# Antibody substitutions against a ribonuclease UK114-like protein

The starting design is an antibody Fv that sits on surface loops of its target, a ribonuclease UK114-like protein from Malacalcyonacea. All structures and binding effects here are computed, so experiments might show something different.

Target: MLVSKFTDSKHGEWYGYLNEKGELTHRFKGGPFKGCFHVPPAGPYSQAIVADRTIYVAGQIGLDPKDSKFVGEDIQSQTRQCLNNIKSILEAGESSLEKVVKVTVYLADINDYNEMNKVYSEFFHVAKPARVALEVANLPKSARVEIDAIGMVGDVIMDNAQANL

Starting design: VH: EVQLVESGGGVVQPGRSLRLSCAASGFEFEYAEMHWVRQAPGRGLEWVAVIINILGITHYVDSVKGRFTISRDNSKNTLYLQMNSLRAEDTAVYFCASTKDEFSNYLAYWGQGTLVTVSS VL: DIQMTQSPSSLSASVGDRVTITCRASQSISKSLNWYQQKPGKAPNLLIFAAKNLHSGVPSRFSGSGSGTEFTLTISSLQPEDFAAYYCLQMSGGTGTFGQGTRLEIK

Backbone model:
């Protein structure tokens, strides 16, 4: 599947997925963002996709992007690096942690949940996105945690309900 | 079928150089971590080097740093080990080894090895 | 720099015996520990990955356990083909360190 850029008089610039025959299978505004290479892709996927005003961040593990080593073997260090990697990707896509609306946390061991939460709360103390956390059999590179995120791009208007938290 | 086939081994004098090659097929070479592992005669396995599919990231065991260079050519599905300033203690069978993909953290695929002998 | 200590260095056993081989890491490696079998003149074969996961095609008499710093490979009932060398390998952060190996010999 190939992501291609299109322009027409009704929609301006937009993106779509093309199959091997060059047929459009999906249409959206945005596409793969061009900006963040602090966290390079490790496989056959994009670091993030922007579609309309929504950014979809690929799952992150606690690798230091400079040397592909875990920053530490403990859950706290790996969680912090996951969230720093997500933050960098969001900021390159003109988003931020405060604009995140959904998070999924994958744990190698559910007993790490409370210590993961302590670090997570340092990053999501203002914005509190919808979240799921679950245990999985294996994570990439035997990571202890993997985190993905979905956020909004551009200006977001905060209403009074969030201010009364 | 996955295959890793090493070549380039031989007998060389101390201080000389050799270049090993490993031809890979049957898996997505581009996304795999590629490793060299060696085994001196009658001895255990020793990890030597890795090249990670994230561009330019390499790691080496301390005893070969500055002398050995790991590299890859994804267009030819080939892994290389340039061994300079060879020493007698570098005498070993050299195995090419690989992860399955970008997800795995274990050496799933192995070649049969190529013998390097460093002697006068 | 992580050190791996494998024990015992050699072990004599009979067909049908239960054996255990232990690896200790100098610091926590979580579950990033793999087990290999090597027969003379051949490349190593993967047995166990991520401490306890049996590789495809490996007999169920092999099992792995452990996390953090201590890891064990168990063979519940030795078969004639199990007499070989065994190695643990840690791979945390892209680099690797093998244990010294265990030679399992027929009594």
């Amino acid at each position: 599947m190939l992501v291609s850029k299109f322009t027409d008089s009704k929609h301006g610039e937009w993106y779509g997925y093309l199959n091997e025959k060059g047929e459009l299978t999906h249409r959206f505004k945005g596409g793969p963002f061009k900006g963040c290479f602090h966290v390079p892709p490790a496989g056959p996927y994009s670091q993030a996709i922007v579609a309309d005003r929504t950014i979809y961040v690929a799952g992150q593990i606690g690798l230091d992007p400079k040397d592909s080593k875990f920053v530490g073997e403990d859950i706290q260090s790996q969680t912090r690096q996951c969230l720093n990697n997500i933050k960098s990707i969001l900021e390159a896509g003109e988003s931020s942690l405060e604009k995140v609306v959904k998070v999924t946390v994958y744990l190698a061991d559910i007993n790490d949940y409370n210590e993961m939460n302590k670090v997570y709360s340092e990053f999501f103390h203002v914005a509190k996105p919808a979240r799921v956390a679950l245990e999985v059999a294996n994570l990439p590179k035997s990571a202890r945690v993997e985190i993905d995120a979905i956020g909004m791009v551009g200006d977001v208007i905060m209403d009074n309900a969030q201010a009364n938290l | 079928e996955v295959q890793l086939v090493e070549s380039g081994g031989g007998v060389v004098q101390p201080g000389r150089s050799l270049r090993l090659s490993c031809a890979a097929s049957g898996f997505e070479f581009e996304y795999a971590e590629m490793h060299w592992v060696r085994q001196a005669p009658g001895r255990g396995l020793e990890w030597v080097a890795v090249i990670i599919n994230i561009l330019g990231i390499t790691h080496y065991v301390d005893s070969v740093k500055g002398r050995f260079t790991i590299s890859r050519d994804n267009s030819k599905n080939t892994l290389y080990l340039q061994m300079n300033s060879l020493r007698a203690e570098d005498t070993a069978v050299y195995f090419c080894a690989s992860t399955k993909d970008e997800f795995s953290n274990y050496l799933a695929y192995w070649g049969q090895g190529t013998l390097v002998t460093v002697s006068s | 720099d992580i050190q791996m200590t494998q024990s015992p260095s050699s072990l004599s056993a009979s067909v049908g015996d239960r054996v255990t081989i232990t690896c200790r890491a100098s610091q926590s490696i979580s579950k990033s520990l793999n087990w290999y079998q090597q027969k003379p003149g051949k490349a190593p074969n993967l047995l166990i990955f991520a401490a306890k996961n049996l590789h495809s095609g490996v007999p169920s008499r092999f099992s792995g356990s452990g996390s953090g710093t201590e890891f064990t490979l168990t063979i519940s009932s030795l078969q004639p083909e199990d007499f070989a060398a065994y190695y643990c390998l840690q791979m945390s952060g892209g680099t690797g360190t093998f244990g010294q190996g265990t030679r399992l010999e027929i009594k």

Numbering is sequential along each chain. The third heavy-chain binding loop lies along target Asn138 to Lys141. The heavy chain also reaches the target loops around Gly43 and Asp67, while the light chain meets target Glu73 and Arg144.

## Trial 1: Arginine in place of heavy-chain Ile57

Ile57 rests against target Asp67. If it became arginine, would binding suffer?

Prediction: Yes, severely. No reliable pose emerges. Arginine could in principle pair with aspartate, but this spot may need a more compact side chain.

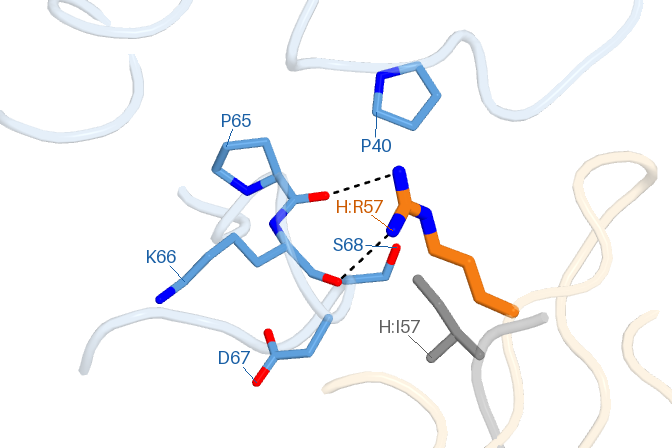
Arginine (orange) in place of heavy-chain Ile57 (gray), with target Lys66, Asp67 and Ser68 (blue). Here and below, any dashes link polar atoms that lie close in one sampled model; a bond that most other predictions lack is treated as absent in the text.

## Trial 2: Proline in place of heavy-chain Glu102

Glu102 touches target Ala42 and Gly43, and its backbone hydrogen-bonds to target Lys141. How would proline affect complex formation?

Prediction: Complex formation is strongly disfavoured. The antibody's placement becomes uncertain, perhaps because proline restricts the loop's backbone.

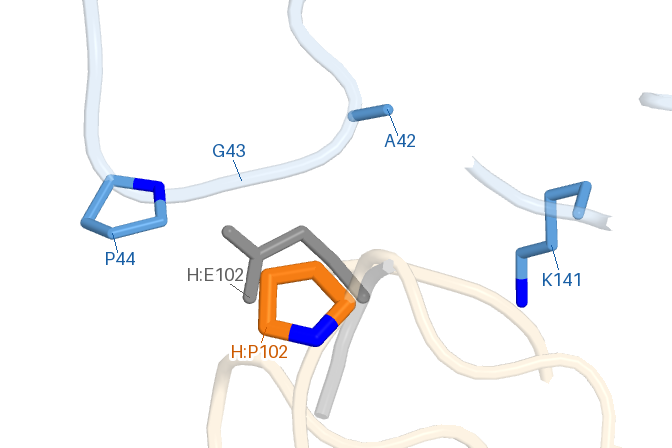
Proline in place of heavy-chain Glu102, with target Ala42, Gly43 and Lys141.

## Trial 3: Tyrosine in place of heavy-chain Glu102, aspartate in place of light-chain Ser30

Glu102 meets target Ala42, Gly43 and Lys141, while Ser30 touches target Arg144. Do these substitutions give the target a stronger partner than the running best?

Prediction: No, a much weaker one. There is no dependable structure to inspect, and neither substitution can be blamed alone.

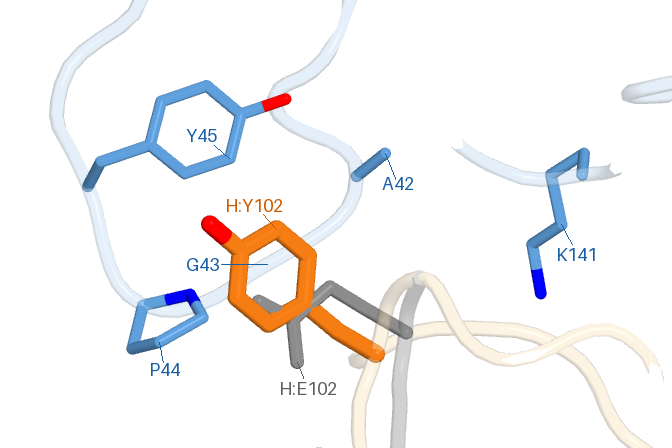
Tyrosine in place of heavy-chain Glu102, with target Ala42 to Tyr45 and Lys141.

## Trial 4: Leucine in place of heavy-chain Tyr31

Tyr31 lies against target Gly43 and Pro44. With leucine there, would binding suffer?

Prediction: Yes, it would. The bound arrangement is unclear, but a flat ring plausibly covers glycine and proline better than a branched side chain does.

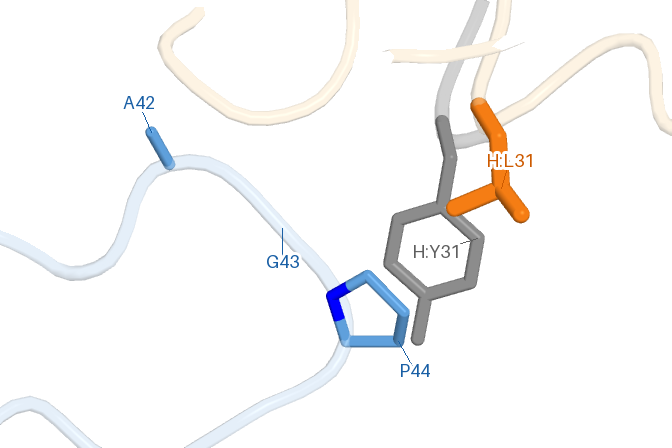
Leucine in place of heavy-chain Tyr31, with target Ala42, Gly43 and Pro44.

## Trial 5: Proline in place of heavy-chain Ile54

Ile54 has no consistent contact with the target. What would proline do to complex formation?

Prediction: It is essentially unaffected. Proline touches target Pro40, apparently to little benefit, and is not kept.

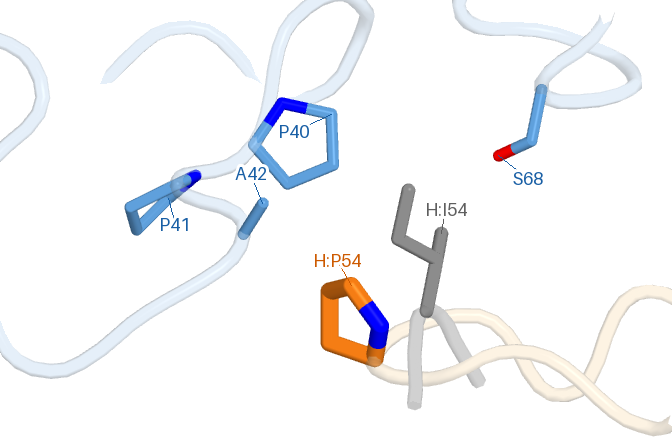
Proline in place of heavy-chain Ile54, with target Pro40, Pro41 and Ala42.

## Trial 6: Tryptophan in place of heavy-chain His59

His59 sits against target Asp67 and Lys69 and hydrogen-bonds to that aspartate's backbone. Does tryptophan make a stronger partner?

Prediction: No, a far weaker one. The antibody cannot be placed reliably. The larger ring may not fit where histidine makes its hydrogen bond.

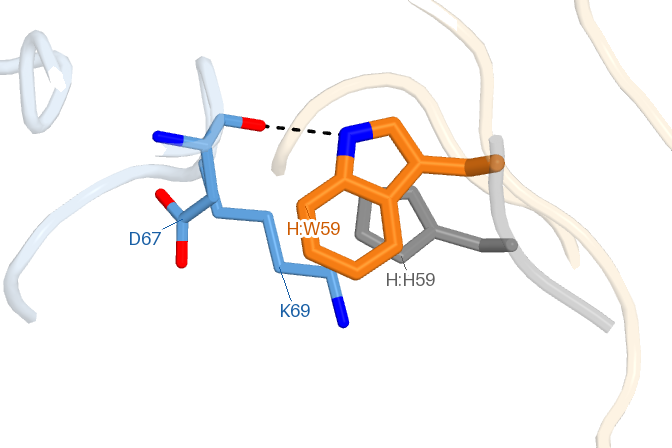
Tryptophan in place of heavy-chain His59, with target Asp67 and Lys69.

## Trial 7: Serine in place of heavy-chain Glu33

Glu33 forms a salt bridge with target Lys141. If serine replaced it, would binding suffer?

Prediction: Yes, binding would suffer. Short, neutral serine loses touch with the target, and the missing charge pair is the likely cause. Heavy-chain Leu55 takes over from heavy-chain Glu102 against target Ala42, and heavy-chain Phe103 leaves target Asn138.

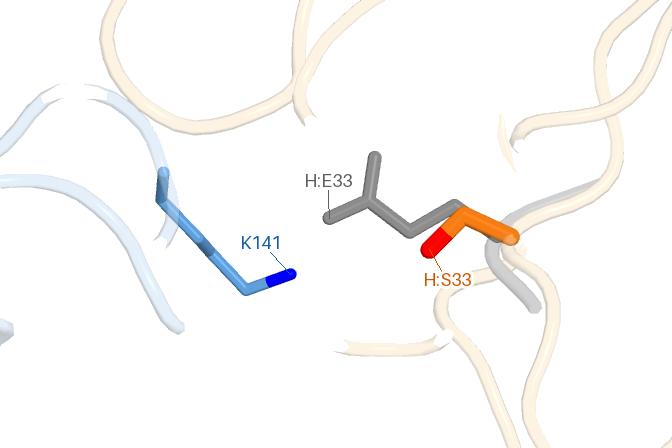
Serine in place of heavy-chain Glu33, with target Lys141.

## Trial 8: Glutamine in place of light-chain Ser92

Ser92 hydrogen-bonds to target Glu73. How would complex formation respond to glutamine?

Prediction: It stays about the same. Glutamine keeps the bond and also leans on the glutamate, suggesting that either donor serves. The starting design remains the running best.

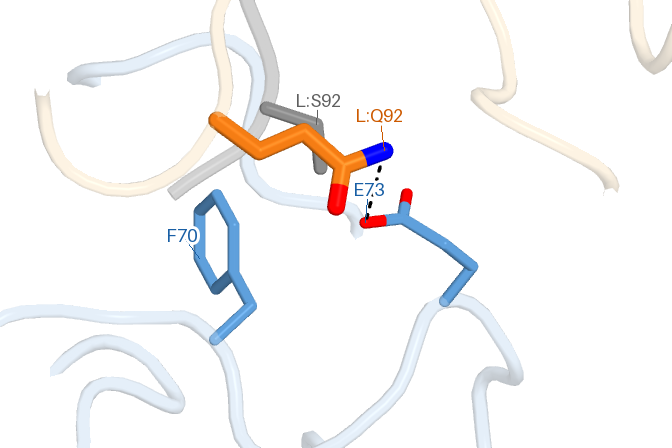
Glutamine in place of light-chain Ser92, with target Phe70 and Glu73.

## Trial 9: Tryptophan in place of heavy-chain Ser104

Ser104 hydrogen-bonds through its backbone to target Lys141. Does tryptophan give the target a stronger partner?

Prediction: Yes, a stronger partner, which becomes the running best. The backbone bond persists, tryptophan settles against target Asn138, and heavy-chain Ile54 reaches target Ala42. The added packing probably explains the gain.

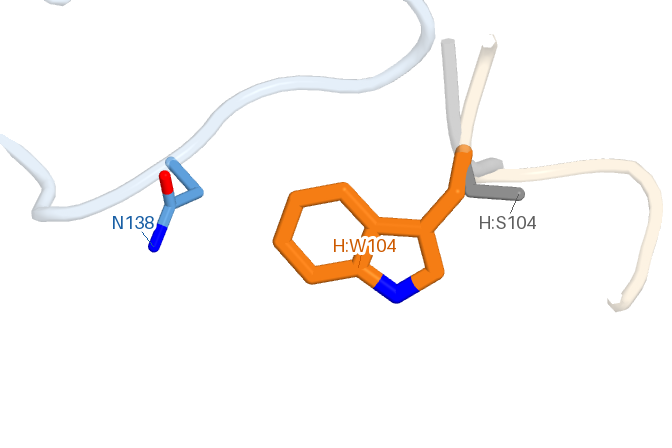
Tryptophan in place of heavy-chain Ser104, with target Asn138.

## Trial 10: Proline in place of heavy-chain Glu102, with heavy-chain Trp104 present

Glu102 now touches target Pro44 as well as Ala42, Gly43 and Lys141. Would binding suffer with proline in this setting?

Prediction: Yes, it would. Proline retains target Ala42 and the backbone bond to target Lys141 but gives up target Gly43 and Pro44, suggesting that glutamate's reach matters.

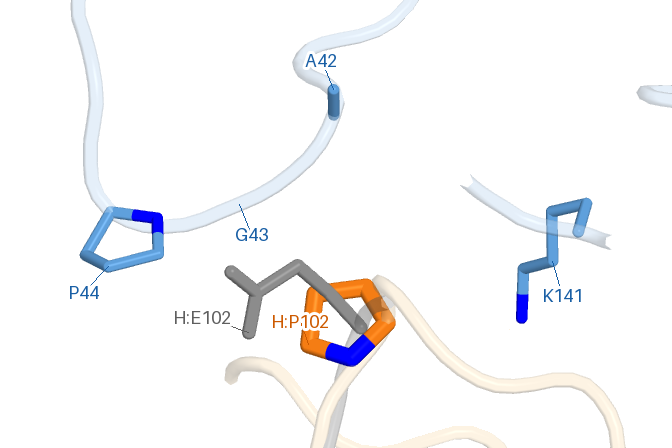
Proline in place of heavy-chain Glu102, with target Ala42 to Pro44 and Lys141.

## Trial 11: Methionine in place of heavy-chain Phe103

Phe103 covers target Asn138, Leu139 and Pro140 and bonds backbone to backbone with target Lys141. How would methionine affect complex formation?

Prediction: Complex formation is heavily disfavoured. Methionine keeps the backbone bond but otherwise meets only target Pro140, and heavy-chain Trp104 loses its bond to target Lys141. A flexible chain seems a poor replacement for the broad ring.

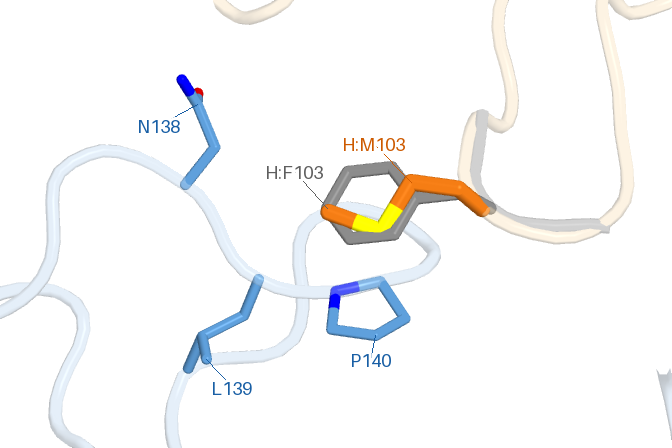
Methionine in place of heavy-chain Phe103, with target Asn138, Leu139 and Pro140.

## Trial 12: Phenylalanine in place of light-chain Ile29

Ile29 only grazes target Glu73. Does phenylalanine make a stronger partner than the running best?

Prediction: Yes, and it is carried forward. The ring presses against target Glu73. New hydrogen bonds link light-chain Ser28 to target Arg144, and light-chain Ser30 and Lys31 to the backbones of target Ser142 and Ala137, respectively. The larger residue may reposition its whole loop.

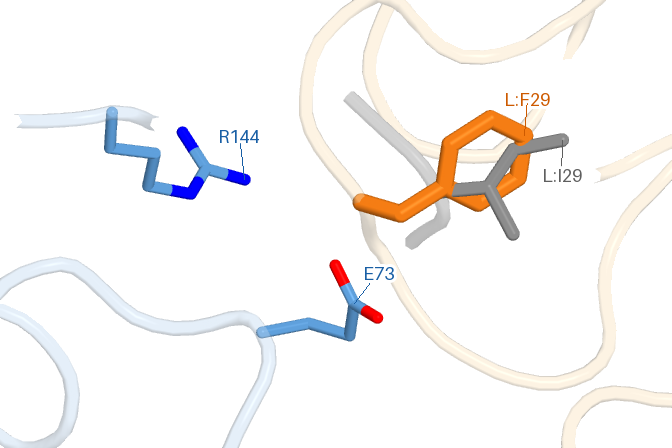
Phenylalanine in place of light-chain Ile29, with target Glu73 and Arg144.

## Trial 13: Methionine in place of light-chain Ser30

Ser30 bonds to the backbone of target Ser142 and touches target Arg144. If it became methionine, would binding suffer?

Prediction: No, it would hold about steady, and serine stays. Methionine trades the hydrogen bond for contact with target Ala108 and still touches the arginine. Other contacts come and go, and the changes appear to cancel.

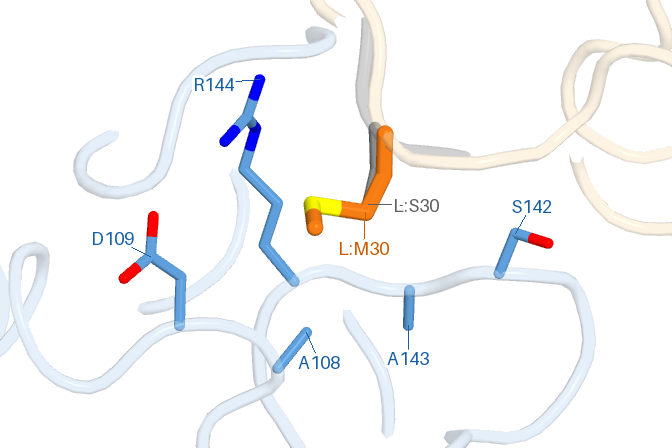
Methionine in place of light-chain Ser30, with target Ala108, Ser142 and Arg144.

## Trial 14: Tyrosine in place of heavy-chain Asn105

Asn105 lies against target Lys141 and hydrogen-bonds to its backbone. What would tyrosine do to complex formation?

Prediction: Complex formation is disfavoured. Tyrosine still touches the lysine but loses the hydrogen bond, and contacts elsewhere fall away. Asparagine's short amide probably suits the distance to that backbone.

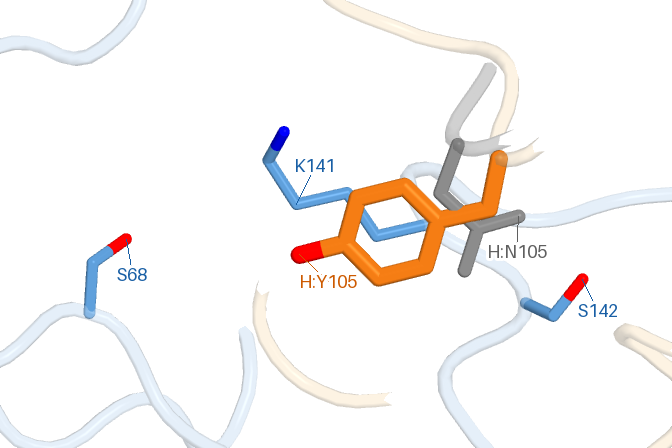
Tyrosine in place of heavy-chain Asn105, with target Ser68, Lys141 and Ser142.

## Trial 15: Arginine in place of heavy-chain Leu55

Leu55 rests on target Pro40. Does arginine give the target a stronger partner?

Prediction: No, a roughly equivalent one, so leucine stays. Arginine keeps that contact and hydrogen-bonds to the backbone of target Pro65. The contacts do not explain why this brings no gain.

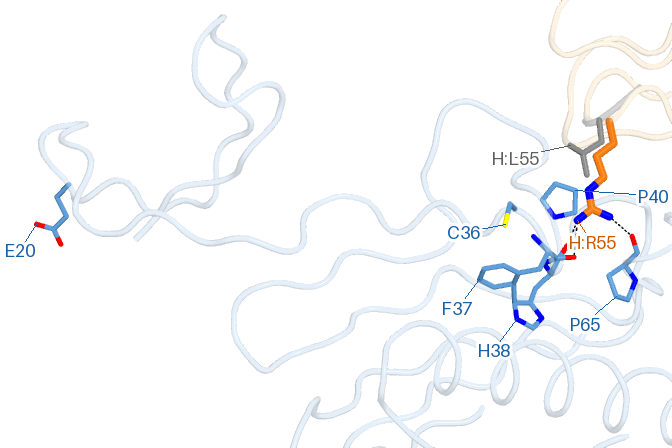
Arginine in place of heavy-chain Leu55, with target His38, Pro40 and Pro65.

## Trial 16: Glutamate in place of heavy-chain Leu55, aspartate in place of heavy-chain Phe103

Leu55 touches target Pro40, and Phe103 spans target Asn138 to Lys141. If both became acidic, would binding suffer?

Prediction: Yes, greatly. Glutamate makes no lasting contact, while aspartate keeps only target Pro140 and the backbone bond to target Lys141. Losing the ring is a plausible cause, as with methionine, though the two substitutions are not separated here.

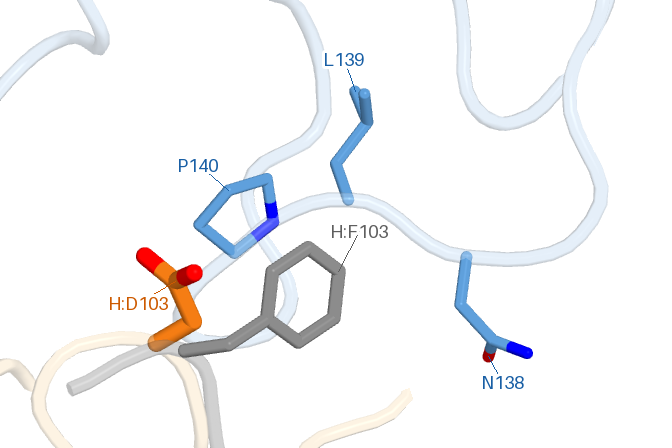
Aspartate in place of heavy-chain Phe103, with target Asn138, Leu139 and Pro140.

## Trial 17: Alanine in place of light-chain Gly93, serine in place of light-chain Gly94

Gly93 brushes target Leu63, Ser68, Lys69 and Phe70, while Gly94 has no regular contact. How would this pair affect complex formation?

Prediction: Complex formation is favoured, and both are kept. Alanine fits against target Phe70, and serine skims target Lys141. Light-chain Lys31 gains a hydrogen bond to target Asn138, while heavy-chain Trp104 loses its bond to target Lys141. Closer packing or a stiffer loop may help, but neither substitution can be credited alone.

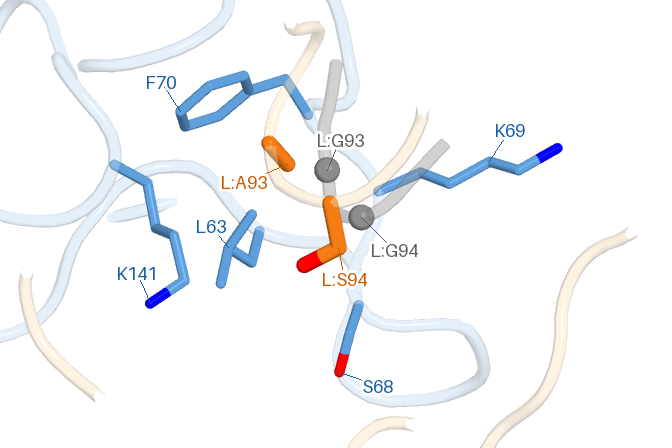
Alanine and serine in place of light-chain Gly93 and Gly94, with target Leu63, Phe70 and Lys141.

## The resulting design

The best design overall carries heavy-chain Trp104 and light-chain Phe29, Ala93 and Ser94. It is predicted to bind far better than the starting design, with a confidently modelled interface.

Final design: VH: EVQLVESGGGVVQPGRSLRLSCAASGFEFEYAEMHWVRQAPGRGLEWVAVIINILGITHYVDSVKGRFTISRDNSKNTLYLQMNSLRAEDTAVYFCASTKDEFWNYLAYWGQGTLVTVSS VL: DIQMTQSPSSLSASVGDRVTITCRASQSFSKSLNWYQQKPGKAPNLLIFAAKNLHSGVPSRFSGSGSGTEFTLTISSLQPEDFAAYYCLQMSASTGTFGQGTRLEIK

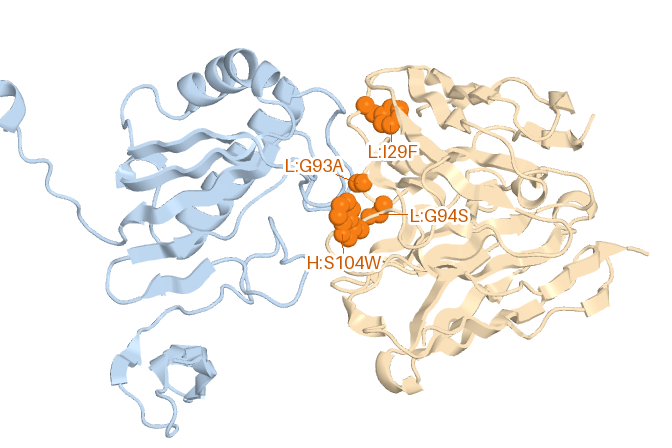
The final complex, with the target pale blue, the antibody pale orange and the substituted side chains as orange spheres.

## What this target wants from a binder

The predictions favour a close hold on target Asn138 to Lys141, using an acid at heavy-chain position 33, aromatic rings at 103 and 104, and a short amide at 105. They also favour keeping heavy-chain Tyr31 and Glu102 against target Gly43 and Pro44, and heavy-chain Ile57 and His59 against target Asp67.

On the light chain, they favour phenylalanine at 29 beside target Glu73, and the alanine and serine pair at 93 and 94, with the alanine on target Phe70. Either serine or glutamine supplies the hydrogen bond from light-chain position 92.

On the heavy chain, the predictions argue against removing the rings at 31 and 103 or the charge at 33, placing proline at 102, or putting bulkier residues at 57, 59 and 105. An added contact does not by itself mean better predicted binding, as the substitutions at heavy-chain positions 54 and 55 show.